Side-chain changes in a minibinder against a DUF86 domain-containing protein

The site on this DUF86 domain-containing protein from Bacteroidota mixes nonpolar side chains on helices and loops with charged and polar groups. A binder must cover the former while leaving the latter with partners or access to water. Nothing here is measured in a laboratory: the structures are predicted, and each effect is judged from a computed assessment of the interface.

Target sequence: MSKRTPSVVVGDILRSIEHIETYTANLSFNEFSNNFMVIEACLYNIQIIGEAVNQLADDVKDSNPQIPWKLIKGMRNRLIHEYFGTDLPLVWNTIKSDLPGFTEELKVIQHHLVKENR

Starting binder, a 92-residue design with four helices: NPSSKEILELLNQAMKKYAKYAKSGKEGSDSDVKKIRKILKKLMKAAGLSDDEVKSNMAFFNGRVKGAKSDEEKKERVRRFLFYLRLILLAQ

Co-folded model of the target and the binder:
């Protein structure tokens, strides 16, 4: 009960990506930039993704060396109180350009975890 | 304490150089990647990473680039590294 399995953690990441994609569906950048409720909802889900990535078990991270785990850890340890969400083009480009590829990577990881009953 | 403004400026510079790199042919690509590497080192230092952490992360980046099987895969691997960097920053 108190410990989430790796497949559940990856599932949480995928669900947060799905939320972001739903919120930004059929929006232009100008529409996104003028909708502070959508912006805040997207940033909240990005924070959920970051925390879930941090919670992944070390052996899952070792099995996925294409992800820069040392960079992720090092930056998070130094930037605890920093806020970067006010750069709206940065937020938008991350959401629209890169999340689909991340989704595909996560689905592969999830598939392997399910096969391993983890 | 690293300056979040400086980190964002360096990230935006790296993204601009990536946009040029993504459009480049074979002869321009190594120069563009060198420029991106230089910006990434500065960004990591501005974020407060130690010399050893910067070295380790640049070795990771260089390994991903060198392991690519085509110019298009190389561009994709650079794009993916820049994505994870942006995700980390936004997930604070």
């Amino acid at each position: 009960m108190s410990k989430r399995t790796p497949s559940v953690v990856v599932g949480d990441i995928l669900r947060s990506i799905e939320h972001i994609e739903t919120y930004t569906a059929n929006l232009s950048f100008n529409e996104f930039s003028n909708n502070f409720m959508v912006i805040e909802a997207c940033l909240y889900n990005i924070q959920i993704i970051g925390e879930a990535v941090n919670q992944l078990a070390d052996d899952v991270k070792d099995s996925n060396p294409q992800i820069p785990w040392k960079l992720i850890k090092g930056m998070r340890n130094r930037l605890i109180h920093e806020y970067f969400g006010t750069d709206l083009p940065l937020v938008w480009n991350t959401i629209k350009s890169d999340l689909p590829g991340f989704t595909e990577e996560l689905k592969v990881i999830q598939h392997h975890l399910v096969k391993e009953n983890r | 304490n690293p300056s979040s403004k400086e980190i964002l400026e360096l990230l935006n510079q790296a993204m601009k150089k990536y946009a040029k790199y993504a459009k480049s042919g074979k002869e321009g690509s190594d120069s563009d990647v060198k420029k991106i590497r230089k910006i990434l080192k500065k960004l990591m230092k501005a974020a407060g990473l130690s010399d050893d952490e910067v070295k380790s992360n640049m070795a990771f980046f260089n390994g991903r680039v060198k392991g690519a099987k085509s110019d298009e895969e190389k561009k994709e691997r650079v794009r993916r590294f820049l994505f994870y960097l942006r995700l980390i920053l936004l997930a604070q």

Each step modifies the best design so far and is compared with it; all changed residues are the binder's. Changes come in pairs, so their individual contributions can only be inferred.

The first step, R64→K with L90→Q, is predicted to be strongly deleterious, leaving no reliable binding pose. R64 in helix 3 originally rests against target Q66, while binder L90 in helix 4 sits among target I46, F84, L90, V91 and T94. Lysine preserves the charge, so the polar amide in a largely nonpolar pocket is the likelier cause.

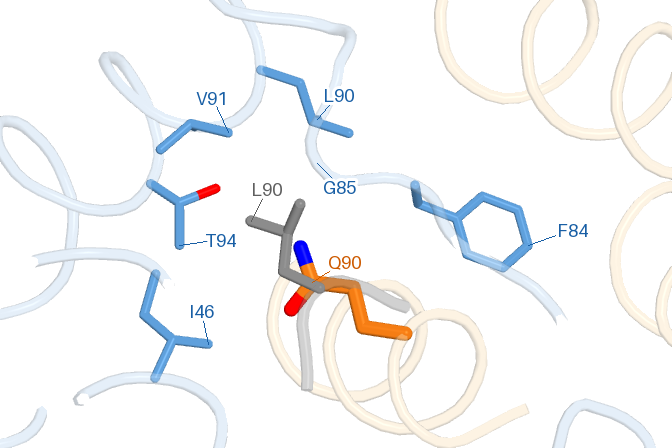
L90→Q overlaid on the earlier pose near target I46, F84, L90 and V91, with the old side chain gray, the new one orange and target residues blue. Dashes in these pictures mark polar contacts in a single prediction; only those that persist from model to model count as bonds in the text.

With R86→K and A91→S, predicted binding is improved. In helix 4, K86 keeps the salt bridge to target D98 and adds a hydrogen bond to target N93, possibly because its compact amine fits between them. In the terminal loop, S91 lies against target Q47 and G50, replacing alanine's contact with I46 and backbone hydrogen bond to R76. Both changes are carried forward.

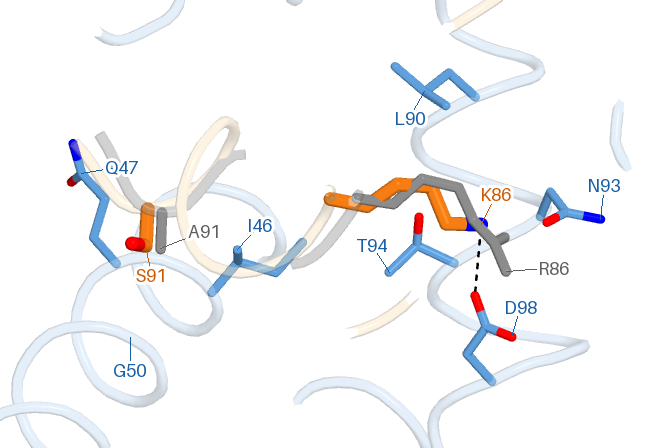
R86→K and A91→S with target Q47, G50, N93 and D98.

L8→D with Q92→R ranks far lower, and the complex is no longer modelled with confidence. L8 in helix 1 covers target L79, Y83 and D87, whereas terminal Q92 only grazes target Q47 and R78. Aspartate would remove nonpolar surface and put like charges together at D87; arginine could likewise repel R78.

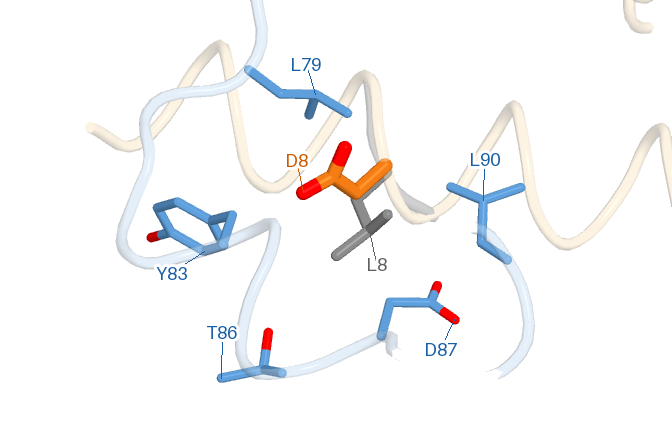
L8→D overlaid on the earlier pose beside target L79, Y83 and D87.

The calculation strongly disfavors L85→Y with L90→S and finds no dependable pose. In helix 4, L85 meets target L71 and M75, and L90 meets target F84 and T94. Tyrosine may crowd the first patch, while the small, polar serine probably underfills the second.

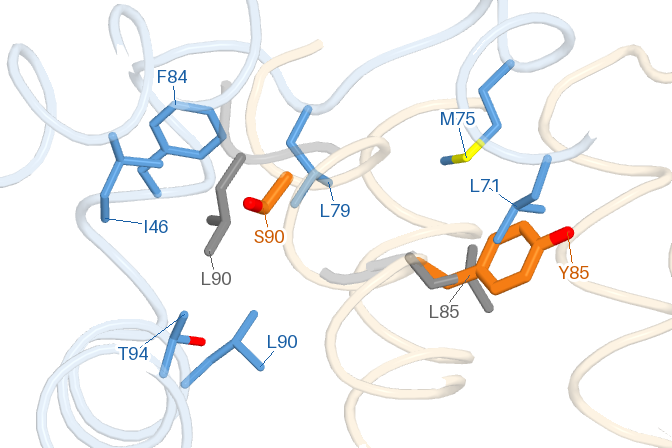
L85→Y and L90→S overlaid on the earlier pose near target L71, M75, F84 and T94.

S4→R with A47→Q is predicted to be damaging. S4 in helix 1 hydrogen-bonds to the target backbone at R78 and I80; the longer arginine lies on target Y83 and F84 instead. Q47 in binder helix 2 still touches target M75 but lacks alanine's backbone hydrogen bonds to R76 and N77. Larger side chains may hinder close approach to this target segment.

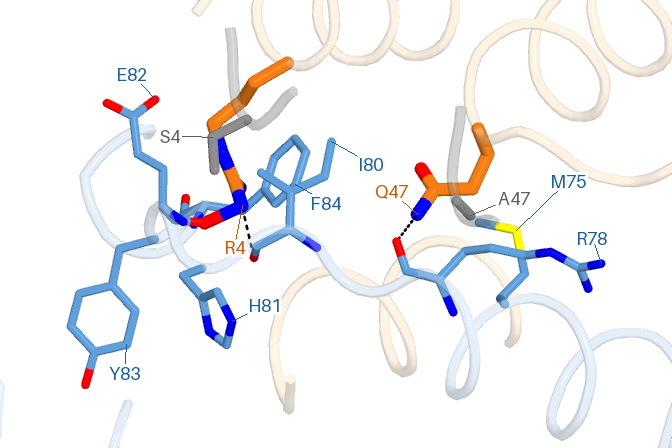
S4→R and A47→Q with target M75, R78, I80, Y83 and F84.

M15→L with N57→L is predicted to be neutral and is not retained. Position 15 in helix 1 makes only marginal contact either way. L57 in helix 3 still leans on target K70 and L71 without asparagine's hydrogen bond to the L71 backbone, suggesting that packing can substitute. Binder S4 also loses its bond to target I80, so that loss alone probably does not explain the preceding result.

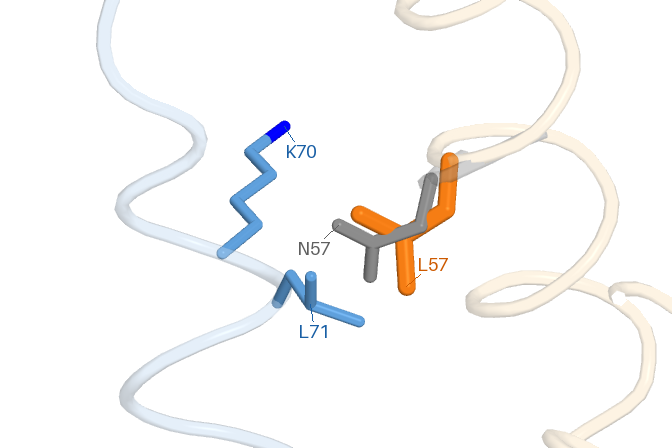
N57→L beside target K70 and L71.

S4→P with I88→F ranks lower. Proline touches target E82 but cannot donate a hydrogen bond as serine does. In helix 4, F88 extends isoleucine's contacts with target I72 and M75 to V53 and L71, yet binder A47, N57 and Y84 each lose a contact. The ring may be displacing its neighbors.

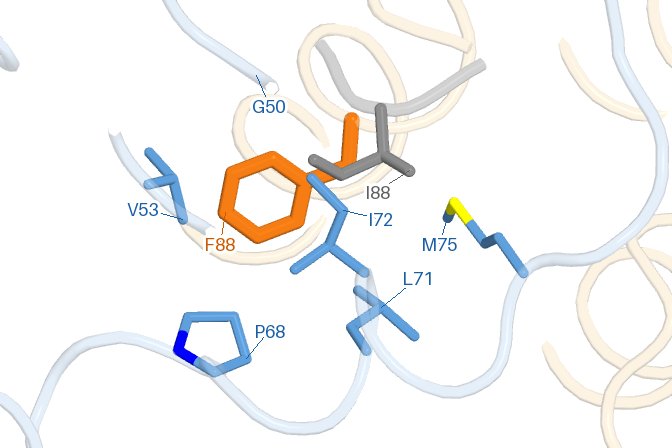
I88→F among target V53, L71, I72 and M75.

L49→F with L85→I is predicted to be beneficial. In the loop after helix 2, F49 keeps leucine's contacts with target G74 and M75 and also reaches L71 and R78. A flat ring plausibly suits the surface left open by glycine and can lie against arginine. I85 keeps the same partners, target L71 and M75, while binder N1 and S4 gain hydrogen bonds to target E82. This becomes the best design so far.

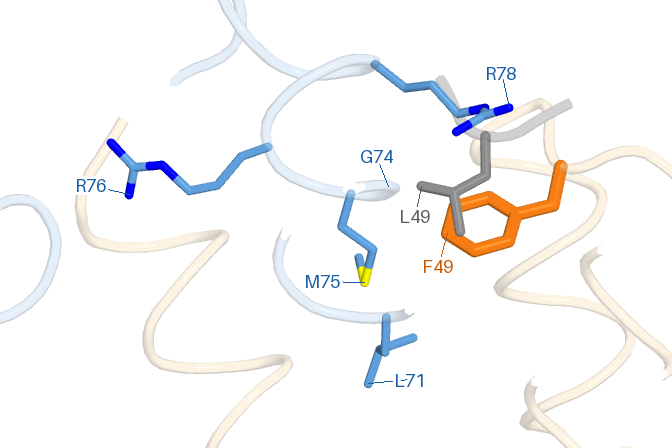
L49→F against target L71, G74, M75 and R78.

Predicted binding is greatly reduced by A47→L with I85→K, which yields no credible pose. A47 is now only just in contact with target R78, though leucine might crowd it. Lysine would bring a charge onto target L71 and M75, a probable penalty since burying an unpaired charge is costly.

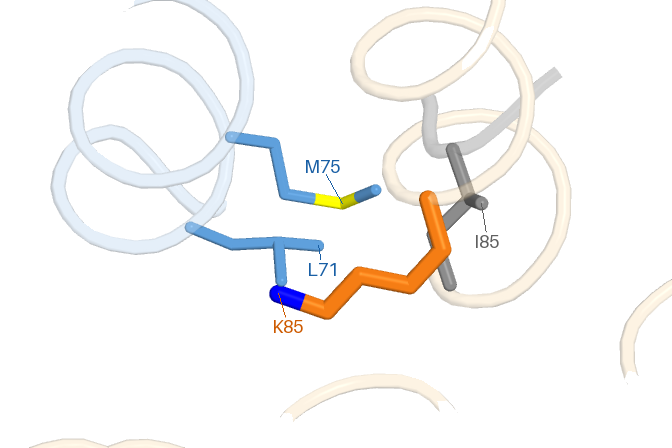
I85→K overlaid on the earlier pose beside target L71 and M75.

F60→L with F83→H is predicted to be severely damaging, and the binder cannot be placed reliably. F60 in helix 3 covers target Q66, I67 and P68; F83 in helix 4 nestles among target T94, D98, L99 and F102. Leucine offers less surface and histidine is more polar, so either could weaken the packing.

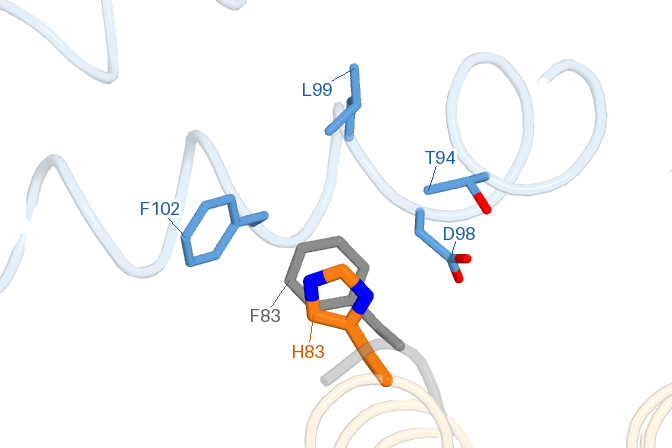
F83→H overlaid on the earlier pose among target T94, D98, L99 and F102.

N57→W with F60→I ranks much lower. W57 spreads over target P68, K70 and L71 but gives up the backbone hydrogen bond, and I60 keeps no persistent contact. Binder F81 also leaves target P68, and I85 leaves target L71 and M75. Isoleucine appears too short to replace the ring, and tryptophan may wedge the surfaces apart.

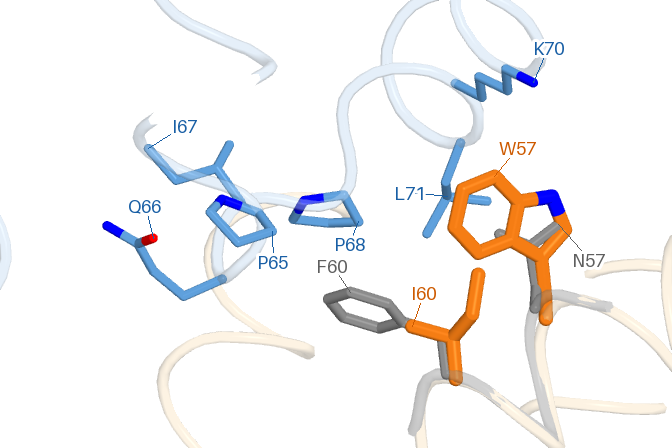
N57→W and F60→I with target Q66, I67, P68, K70 and L71.

N57→D with E76→D is disfavored by the calculation. D57 is modelled with the same packing and backbone hydrogen bond at target L71, while position 76 in helix 4 loses only a glancing contact with target G101. The contacts do not explain the drop, although partly burying a carboxylate could contribute.

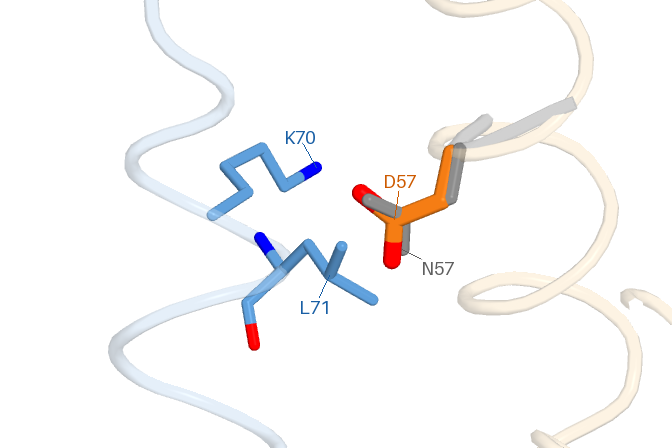
N57→D beside target K70 and L71.

S4→L with L90→E is predicted to be highly deleterious, with no trustworthy pose. Leucine cannot make serine's hydrogen bond to target E82, and glutamate would place a charge against target L90, V91 and T94. Every polar replacement of binder L90 accompanies a large decline, which points to a need for nonpolar packing there.

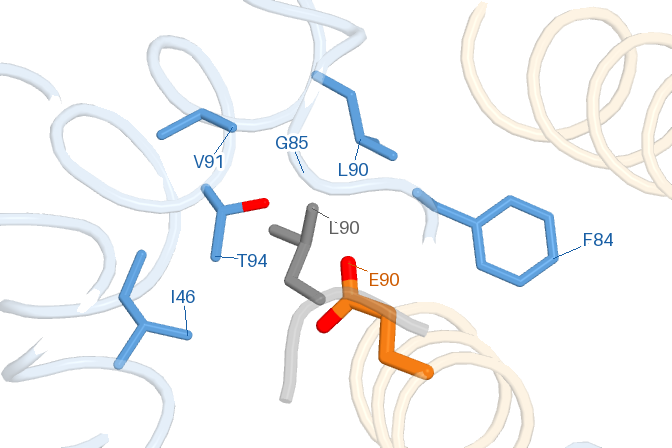
L90→E overlaid on the earlier pose near target F84, L90, V91 and T94.

For N1→R with L87→S, predicted binding is sharply reduced and the pose becomes uncertain. N1, at the chain's start, hydrogen-bonds to target E82, with which arginine could in principle still pair. L87 in helix 4 fills the space over target I49 and G50, so a cavity left by serine is the more plausible explanation.

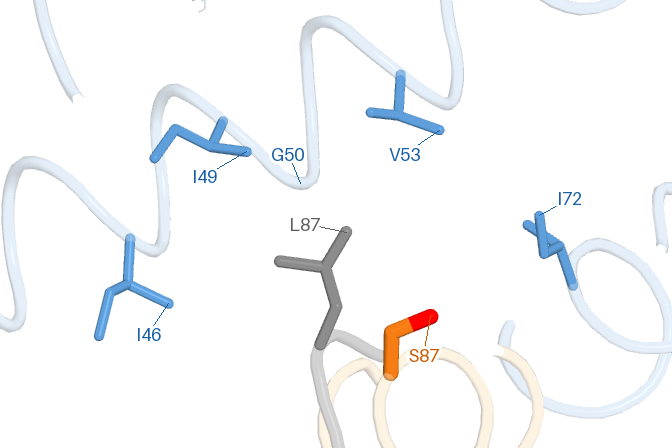
L87→S overlaid on the earlier pose near target I46, I49, G50 and V53.

M44→L with R80→K is predicted to be tolerated, without gain, and is not kept. Position 44 in helix 2 merely brushes target L71 in both designs. In helix 4, K80 loses arginine's salt bridge to target E105 and hydrogen bond to the G101 backbone, and binder Y84 loses its bond to E105. These polar links seem dispensable, perhaps because water can replace them.

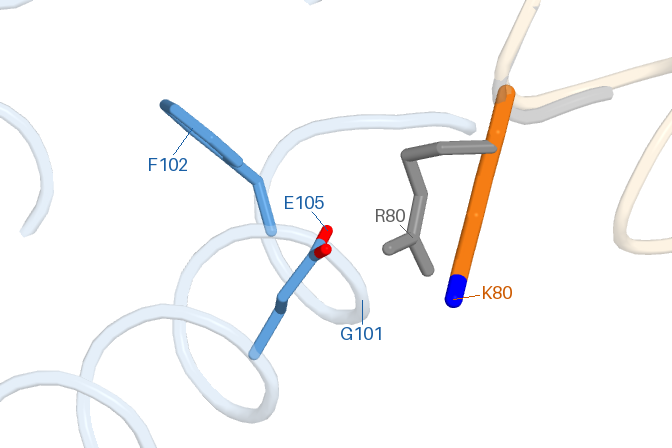
R80→K near target G101, F102 and E105.

Y84→M with I88→L ranks lower. Both lie in helix 4. M84 stays on target I67 and P68 but trades I72, F102 and the E105 hydrogen bond for W69 and L71. L88 retains target I72 and M75 but loses R76, and binder N1 and S4 no longer bond to target E82. The original shapes probably fit this surface more closely.

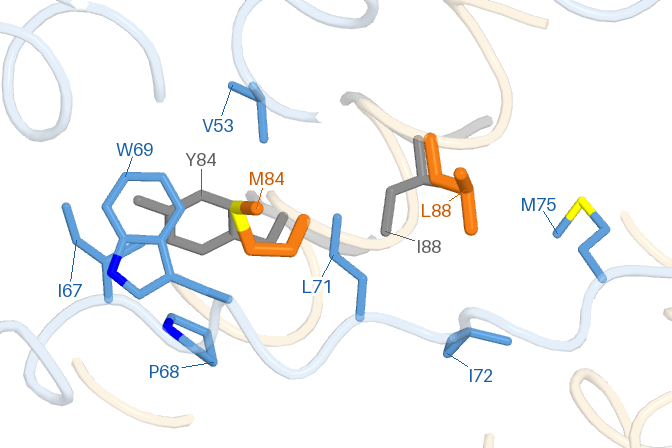
Y84→M and I88→L among target I67, P68, W69, L71, I72 and M75.

The best design overall carries L49→F, L85→I, R86→K and A91→S. It ranks far higher than the start, and its interface is predicted with confidence.

Final sequence: NPSSKEILELLNQAMKKYAKYAKSGKEGSDSDVKKIRKILKKLMKAAGFSDDEVKSNMAFFNGRVKGAKSDEEKKERVRRFLFYIKLILLSQ

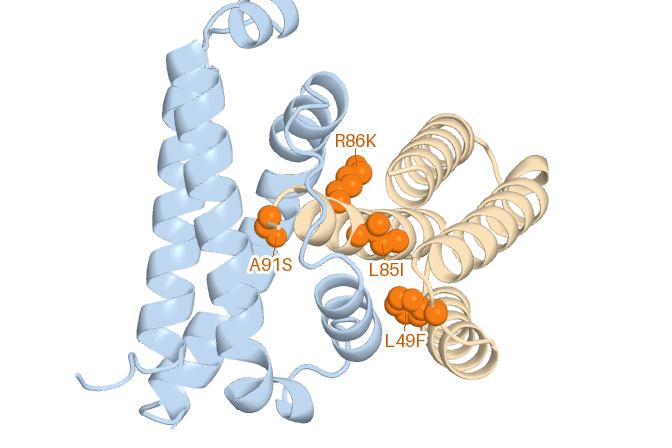
The final complex, with the target pale blue, the binder pale orange and side chains that differ from the start as orange spheres.

The predictions favor a closely fitted, nonpolar face on binder helix 4: aliphatic side chains at 85, 87, 88 and 90, against target I49, L71, I72, M75 and V91, and aromatic ones at 83 and 84, against target F102. Phenylalanine at binder 49 and 60 extends the coverage to target G74 and P68, and L8 contributes from helix 1. Around this core they favor lysine at binder 86 for target N93 and D98, and small serines at 4 and 91, while 15, 44 and 80 accept conservative changes. With the caveat that no change is tested alone, the calculations argue against polar or charged groups in the core, aspartate at 8 or 57, shrinking F60, and added bulk at 4, 47, 85 or 88.